Engineer: What surface does our minibinder cover on this GNAT acetyltransferase domain from Prosthecobacter?

Target: MAEIYRLCIEGADWMPTKAQAAADFHRDSAGERQFVVEIEKEVLGFISVWEPDAFIHLLFVHPRYQGVGVGTLLLEGLIQHVSPPWRLKCVCANRRAREFYQKRGWRWLEQGLSEGDPYDLLEFGCAG

Starting binder: SYEDALKYEGKELGPFRDSDGNVLAPIFRVEEDKYRIIVYDASKYSDRFFRRLYLVFSRVLGISNIEIEKRN

The two are predicted to dock like this:
């Protein structure tokens, strides 16, 4: 998990370099529960959840396996372990992630700032 | 079985697990071009999850001969 976290952070051109350098998987995921998809000890992707709020803090897919449905598999598996509604913050500069969530029925709740970076607060599962 | 998969390829795959290290859906290579994914507590998962599980691993492995075995 930490390796994929670092790889995704290093490739995130929308993230300030200071934030990239400060990223620490174990600190950033402390107290959260992770769900992992892997094959032959290679992690394809993971999700890290703050269960008390059903808040998805991290959803990362290894760059080599993006575009084959790993992110969707993680979310579909998560339903059985963490009940919707789910929430997450999607940094506005991360266009690919915003498109991913929009196509999958996540709805926009509000926009906020995190350390000066605008984000969209998204929610899944309140339509019923 | 796990032992049968070791006989053919010697690989244990943990396609879905939690942070405590519990393997929720092990995958085994049972023949040269066939895999079996065993999903424990299968009644907890939707049909959509199983369709996605098949699709993702078919794409990743480049193989269509994947059997999903549901266990409770």
């Amino acid at each position: 998990m930490a390796e994929i976290y670092r790889l995704c952070i290093e490739g995130a051109d929308w993230m300030p370099t200071k934030a990239q350098a400060a990223a620490d998987f174990h600190r950033d995921s402390a107290g959260e529960r992770q769900f992992v998809v892997e094959i032959e000890k290679e992690v394809l992707g993971f999700i890290s959840v703050w269960e008390p709020d059903a808040f998805i803090h991290l959803l990362f897919v290894h760059p080599r396996y993006q575009g084959v449905g790993v992110g969707t598999l993680l979310l579909e598996g998560l339903i059985q372990h963490v009940s919707p509604p789910w929430r997450l913050k999607c940094v506005c500069a991360n266009r690919r992630a915003r498109e991913f969530y929009q196509k999958r029925g996540w709805r926009w709740l509000e926009q906020g700032l995190s350390e000066g970076d605008p984000y969209d607060l998204l929610e899944f599962g309140c339509a019923g | 079985s796990y032992e049968d998969a070791l006989k053919y390829e010697g690989k244990e795959l943990g396609p879905f697990r939690d942070s405590d290290g519990n393997v929720l859906a092990p995958i085994f290579r049972v023949e040269e071009d066939k895999y079996r994914i065993i999903v424990y507590d299968a009644s907890k998962y939707s049909d959509r999850f199983f369709r996605r599980l098949y699709l993702v691993f078919s794409r990743v492995l480049g193989i269509s001969n994947i059997e999903i075995e549901k266990r409770n």

Analyst: It covers a strand edge and the neighbouring helix. The binder's first strand pairs with the target strand around Val36 and Glu38, while its second helix lies against target Val70, Leu73 and Glu76. Every structure and binding outcome here is computed, not measured.

Engineer: Characterise the predicted effect of binder mutations Arg17→Tyr and Phe49→Glu.

Analyst: Predicted binding suffers badly, and no reliable pose emerges. Originally, Arg17 on the first strand forms a salt bridge with target Glu38, and Phe49 on the second helix rests against target Leu73, Glu76 and Gly77. Removing a positive charge and adding a negative one near these glutamates could both hurt.

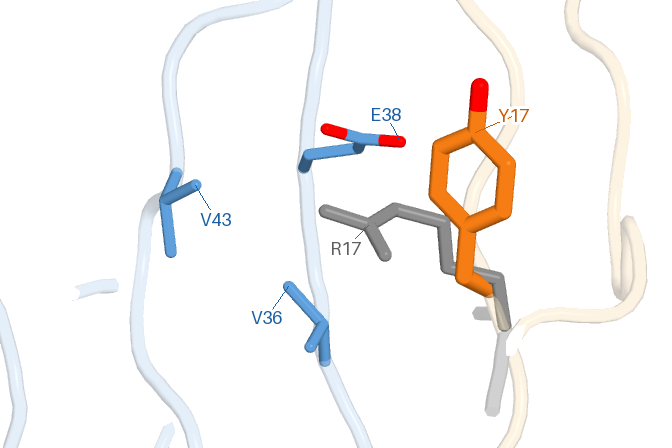
Arg17→Tyr overlaid on the starting pose near target Val36, Glu38 and Val43, with the old side chain gray, the new orange and target residues blue. Dashes in these pictures mark polar contacts in a single prediction; a bond that most other predictions lack is treated as absent in the text.

Engineer: Does the design with Lys11→Gly and Pro15→Val outperform the start?

Analyst: Yes, predicted binding is far better, making this the running best. Loop position 11 has no lasting target contact either way. Val15 keeps proline's backbone hydrogen bond to target Glu38 and also packs against it. Valine suits strands, which may help, but the credit belongs to the pair.

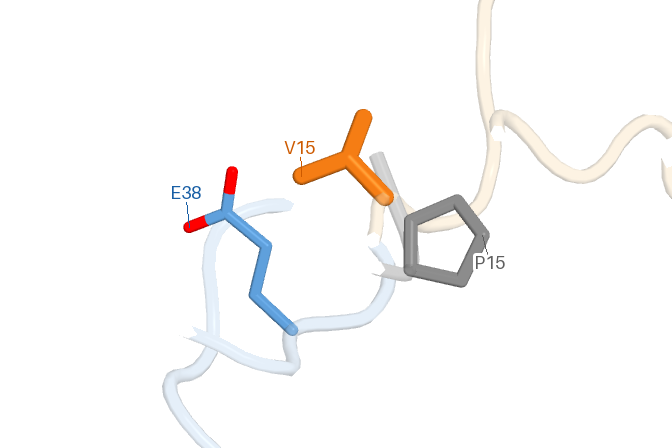
Pro15→Val beside target Glu38.

Engineer: Is predicted binding impaired by Arg59→Glu?

Analyst: No, it is predicted to be preserved, and the running best stands. This helix position loses its hydrogen bond to the backbone of target Val68 but still leans on that residue, so the bond appears dispensable.

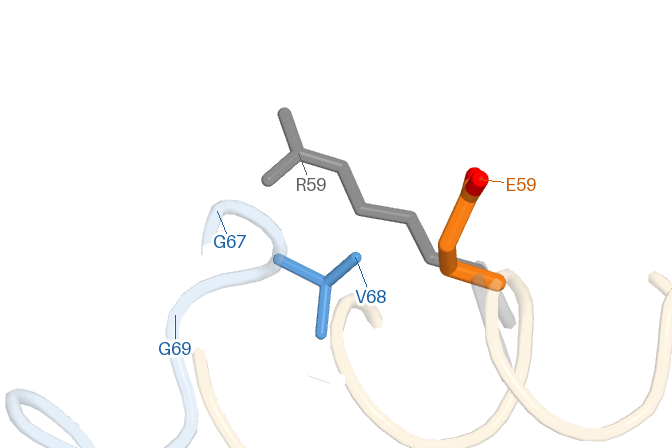
Arg59→Glu near target Gly67, Val68 and Gly69.

Engineer: If we make Arg52→Gln, do we lose predicted affinity?

Analyst: No, we are predicted to gain it, and Gln52 joins the running best. The helix gives up a salt bridge to target Glu76, keeps touching Thr72 and Leu73, and adds a hydrogen bond to the backbone of Gly69. A shorter, neutral side chain may fit this spot more comfortably.

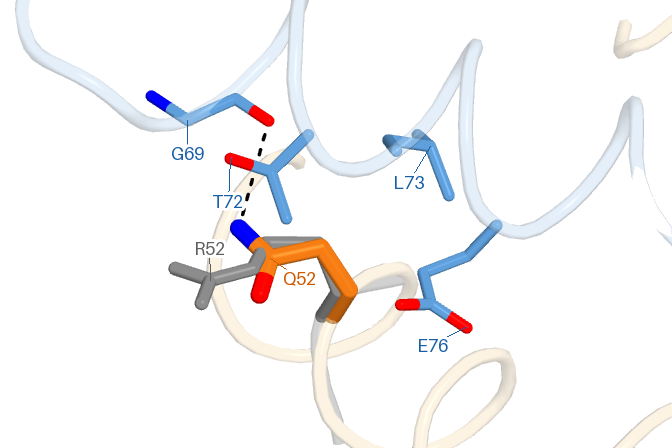
Arg52→Gln with target Gly69, Thr72, Leu73 and Glu76.

Engineer: Assess whether Leu13→Tyr with Phe16→His is predicted to gain or lose affinity.

Analyst: Likely neither, so we keep the running best. On the first strand, Tyr13 retains backbone pairing with target Glu40 and adds contact with Ile39. His16 stays against target Val37, leaves Phe35 and Gly77, and hydrogen-bonds to the Val36 backbone. These gains and losses may cancel.

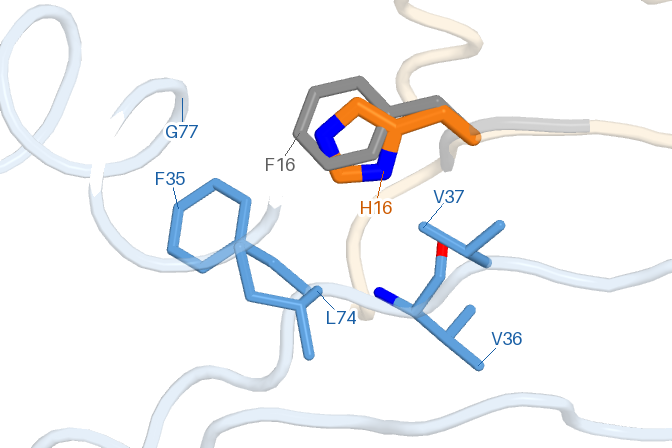
Phe16→His among target Phe35, Val36, Val37, Leu74 and Gly77.

Engineer: Relative to the running best, would Leu24→Thr with Tyr45→Asn be expected to raise or lower predicted binding?

Analyst: The prediction is that they lower it, so neither is kept. On the second strand, Thr24 loses leucine's contact with target Phe35. In the loop, Asn45 hydrogen-bonds to target Gln80 but loses tyrosine's bond to His81. Both are smaller and more polar, so reduced hydrophobic cover may be the cost.

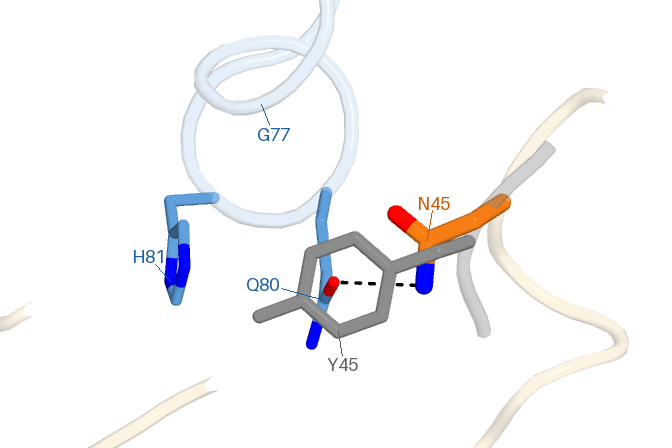
Tyr45→Asn near target Gly77, Gln80 and His81.

Engineer: What is the effect of Phe57→Ser with Arg59→Pro?

Analyst: Predicted binding suffers greatly, and we discard both. Phe57 sits against target Val37 and Ile39, whereas serine only grazes Ile39. Pro59 loses hold of target Val68 and, lacking a backbone amide hydrogen, may distort the binder's helix. Either could be responsible.

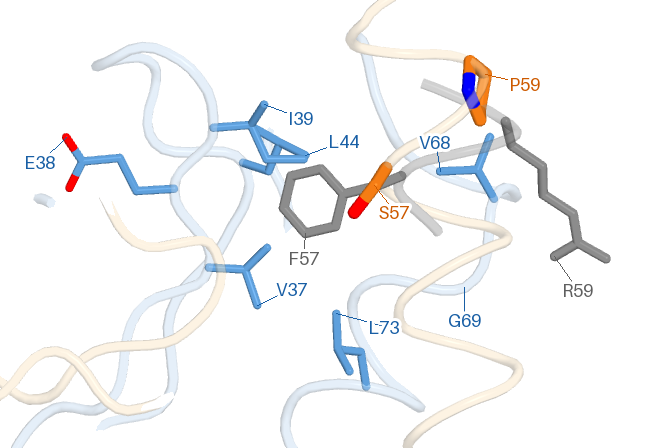
Phe57→Ser and Arg59→Pro facing target Val37, Ile39, Leu44 and Val68.

Engineer: Does Phe49→Ser with Phe57→Tyr outperform the running best?

Analyst: No, predicted binding is on par, so nothing carries forward. Ser49 gives up target Leu73 and Gly77 and only brushes Glu76, while Tyr57 keeps Ile39 but loses Val37. The contacts don't explain why so much lost packing costs so little.

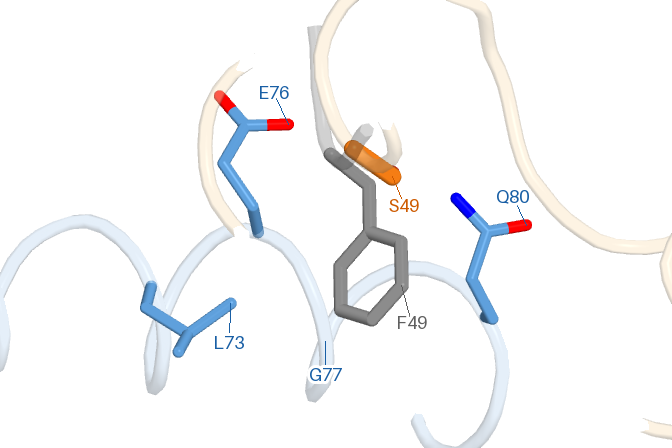
Phe49→Ser opposite target Leu73, Glu76, Gly77 and Gln80.

Engineer: Does Tyr45→Phe impair predicted binding?

Analyst: Not at all; predicted binding is enhanced, and this becomes the running best. Tyrosine touches target Gln80 and hydrogen-bonds to His81, whereas phenylalanine packs against Gly77 and His81. Without the hydroxyl, the ring may settle better over the surface that glycine leaves open.

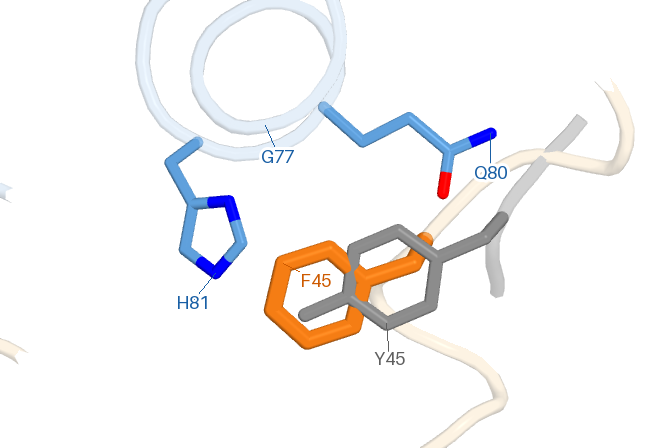
Tyr45→Phe with target Gly77, Gln80 and His81.

Engineer: If we make Lys44→Glu and Arg59→Lys, does predicted affinity drop?

Analyst: Yes, predicted affinity falls, and the running best stays. Loop residue Lys44 hardly reaches the target, while Glu44 hydrogen-bonds to its His81. Lys59 still touches target Val68 but loses the backbone hydrogen bond. Glu59 tolerated that same loss, so the contacts leave this drop unexplained.

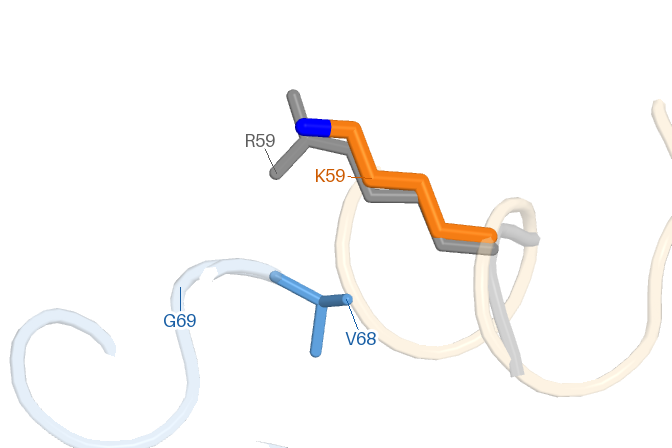
Arg59→Lys beside target Val68 and Gly69.

Engineer: Is Val15→Trp expected to gain or lose affinity?

Analyst: It is expected to lose a great deal, so valine stays. Backbone pairing with target Glu38 survives, but the packing against it goes, as does the contact between binder Phe45 and target His81. The bulky ring may shift how the binder sits.

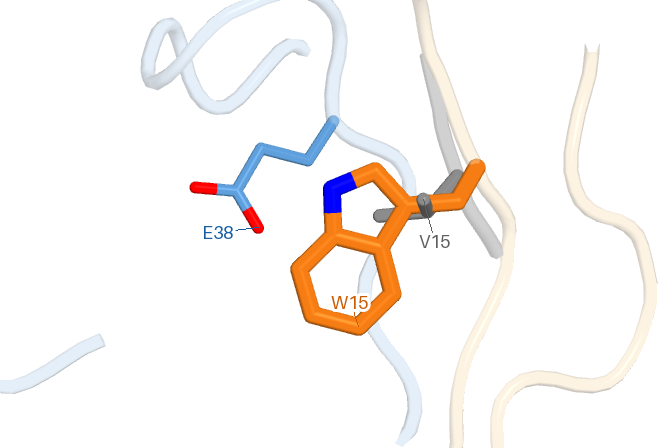
Val15→Trp next to target Glu38.

Engineer: Would Ser43→Asn with Val56→Tyr raise or lower predicted binding?

Analyst: They are predicted to lower it sharply, with no dependable pose, so both are dropped. Loop residue Ser43 only skims target Gln80, but helix residue Val56 nestles against Gly69, Val70 and Leu73. Crowding by tyrosine is a plausible cause, though it isn't tested alone.

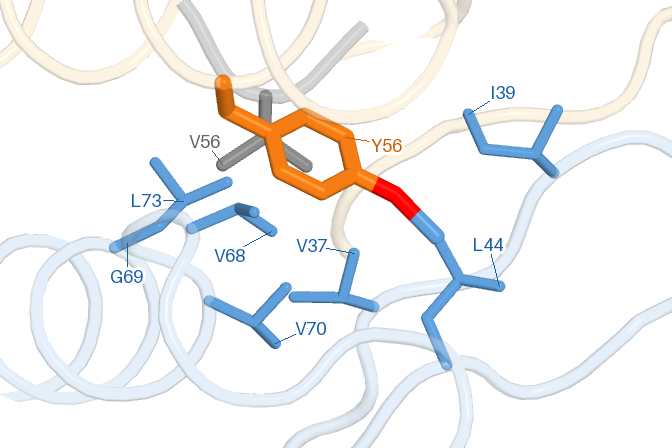
Val56→Tyr among target Val37, Leu44, Gly69, Val70 and Leu73.

Engineer: Characterise the effect of Phe16→Asn.

Analyst: Predicted binding suffers severely, so we keep phenylalanine. Its ring spans target Phe35, Val37 and Leu73, linking strand and helix, while asparagine scarcely reaches Val36. Since histidine was tolerated alongside Tyr13, this spot seems to need a ring's bulk.

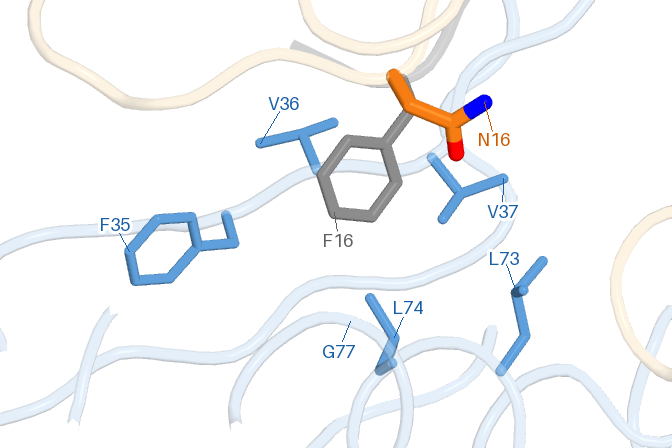
Phe16→Asn near target Phe35, Val36, Val37 and Leu73.

Engineer: Does Arg17→Val outperform the running best?

Analyst: No, it is predicted to underperform by a wide margin, and arginine stays. Valine preserves backbone pairing and packing with target Val36 but loses both the salt bridge and the packing with Glu38. Arginine's reach and charge probably matter here.

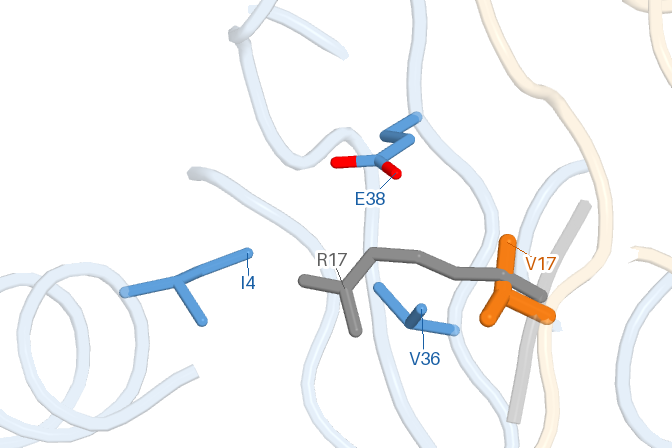
Arg17→Val with target Ile4, Val36 and Glu38.

Engineer: Is modelled binding impaired by Val15→Glu with Phe49→Glu?

Analyst: Yes, heavily in the prediction, which finds no trustworthy pose, so neither is kept. Val15 lies against target Glu38 and Phe49 against target Glu76, so each new glutamate would face a like charge. Repulsion would fit the tolerance of neutral Ser49, but neither mutation is isolated.

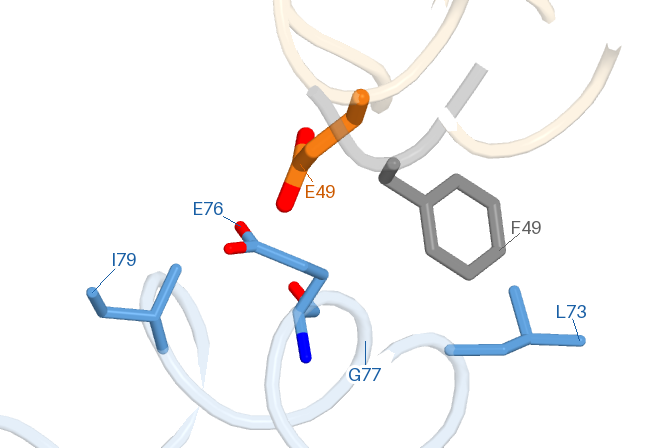
Phe49→Glu overlaid on the running best's pose near target Leu73, Glu76, Gly77 and Ile79.

Engineer: With Val56→Leu, do we lose predicted affinity?

Analyst: No, predicted affinity holds, and the running best is unchanged. Leucine keeps target Val70 and trades Gly69 and Leu73 for Val37, Leu44 and Val68. This hydrophobic hollow seems to accept a slightly larger aliphatic side chain.

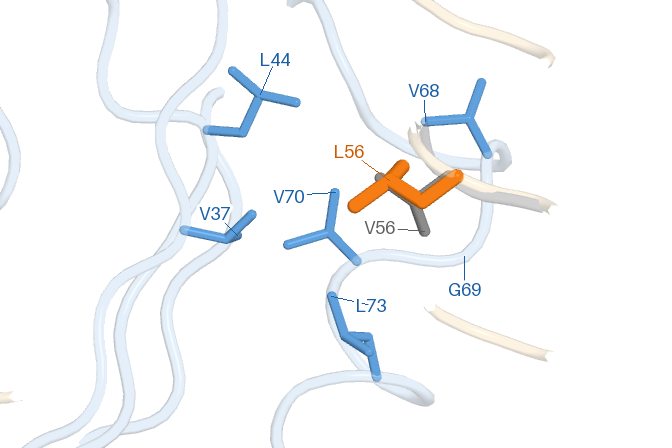
Val56→Leu among target Val37, Leu44, Val68, Gly69, Val70 and Leu73.

Engineer: Which design is best overall?

Analyst: The one carrying Lys11→Gly, Pro15→Val, Tyr45→Phe and Arg52→Gln. It is predicted to bind far better than the start, with a confidently modelled interface.

Final binder: SYEDALKYEGGELGVFRDSDGNVLAPIFRVEEDKYRIIVYDASKFSDRFFRQLYLVFSRVLGISNIEIEKRN

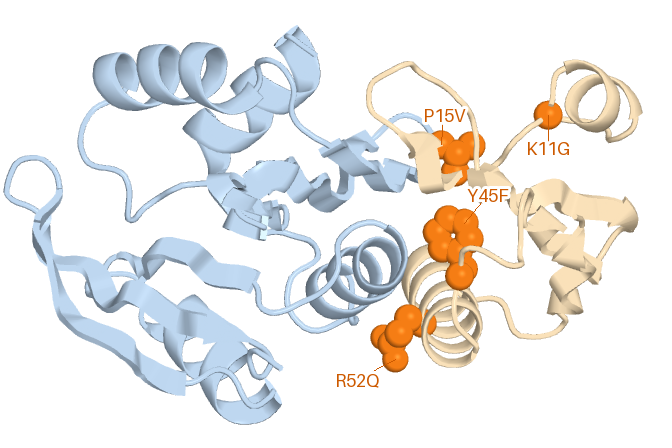
The final complex, with the target pale blue, the binder pale orange and side chains that differ from the start as orange spheres.

Engineer: What does this target want from a binder?

Analyst: The predictions favor a strand paired along target Gln34 to Glu40, with compact valine at binder position 15, an aromatic ring at 16 and arginine at 17 to meet target Glu38. Against the target helix, they favor phenylalanine at binder position 45, glutamine at 52 and valine or leucine at 56. An aromatic at 57, with Val60 and Leu61, covers target Ile39.

They disfavor Trp15, Asn16 and Val17 individually. From paired mutations, and so less certainly, they warn against acids facing target Glu38 or Glu76, tyrosine at binder position 56, proline in the binder's helix, and small polar residues at 24, 45 or 57.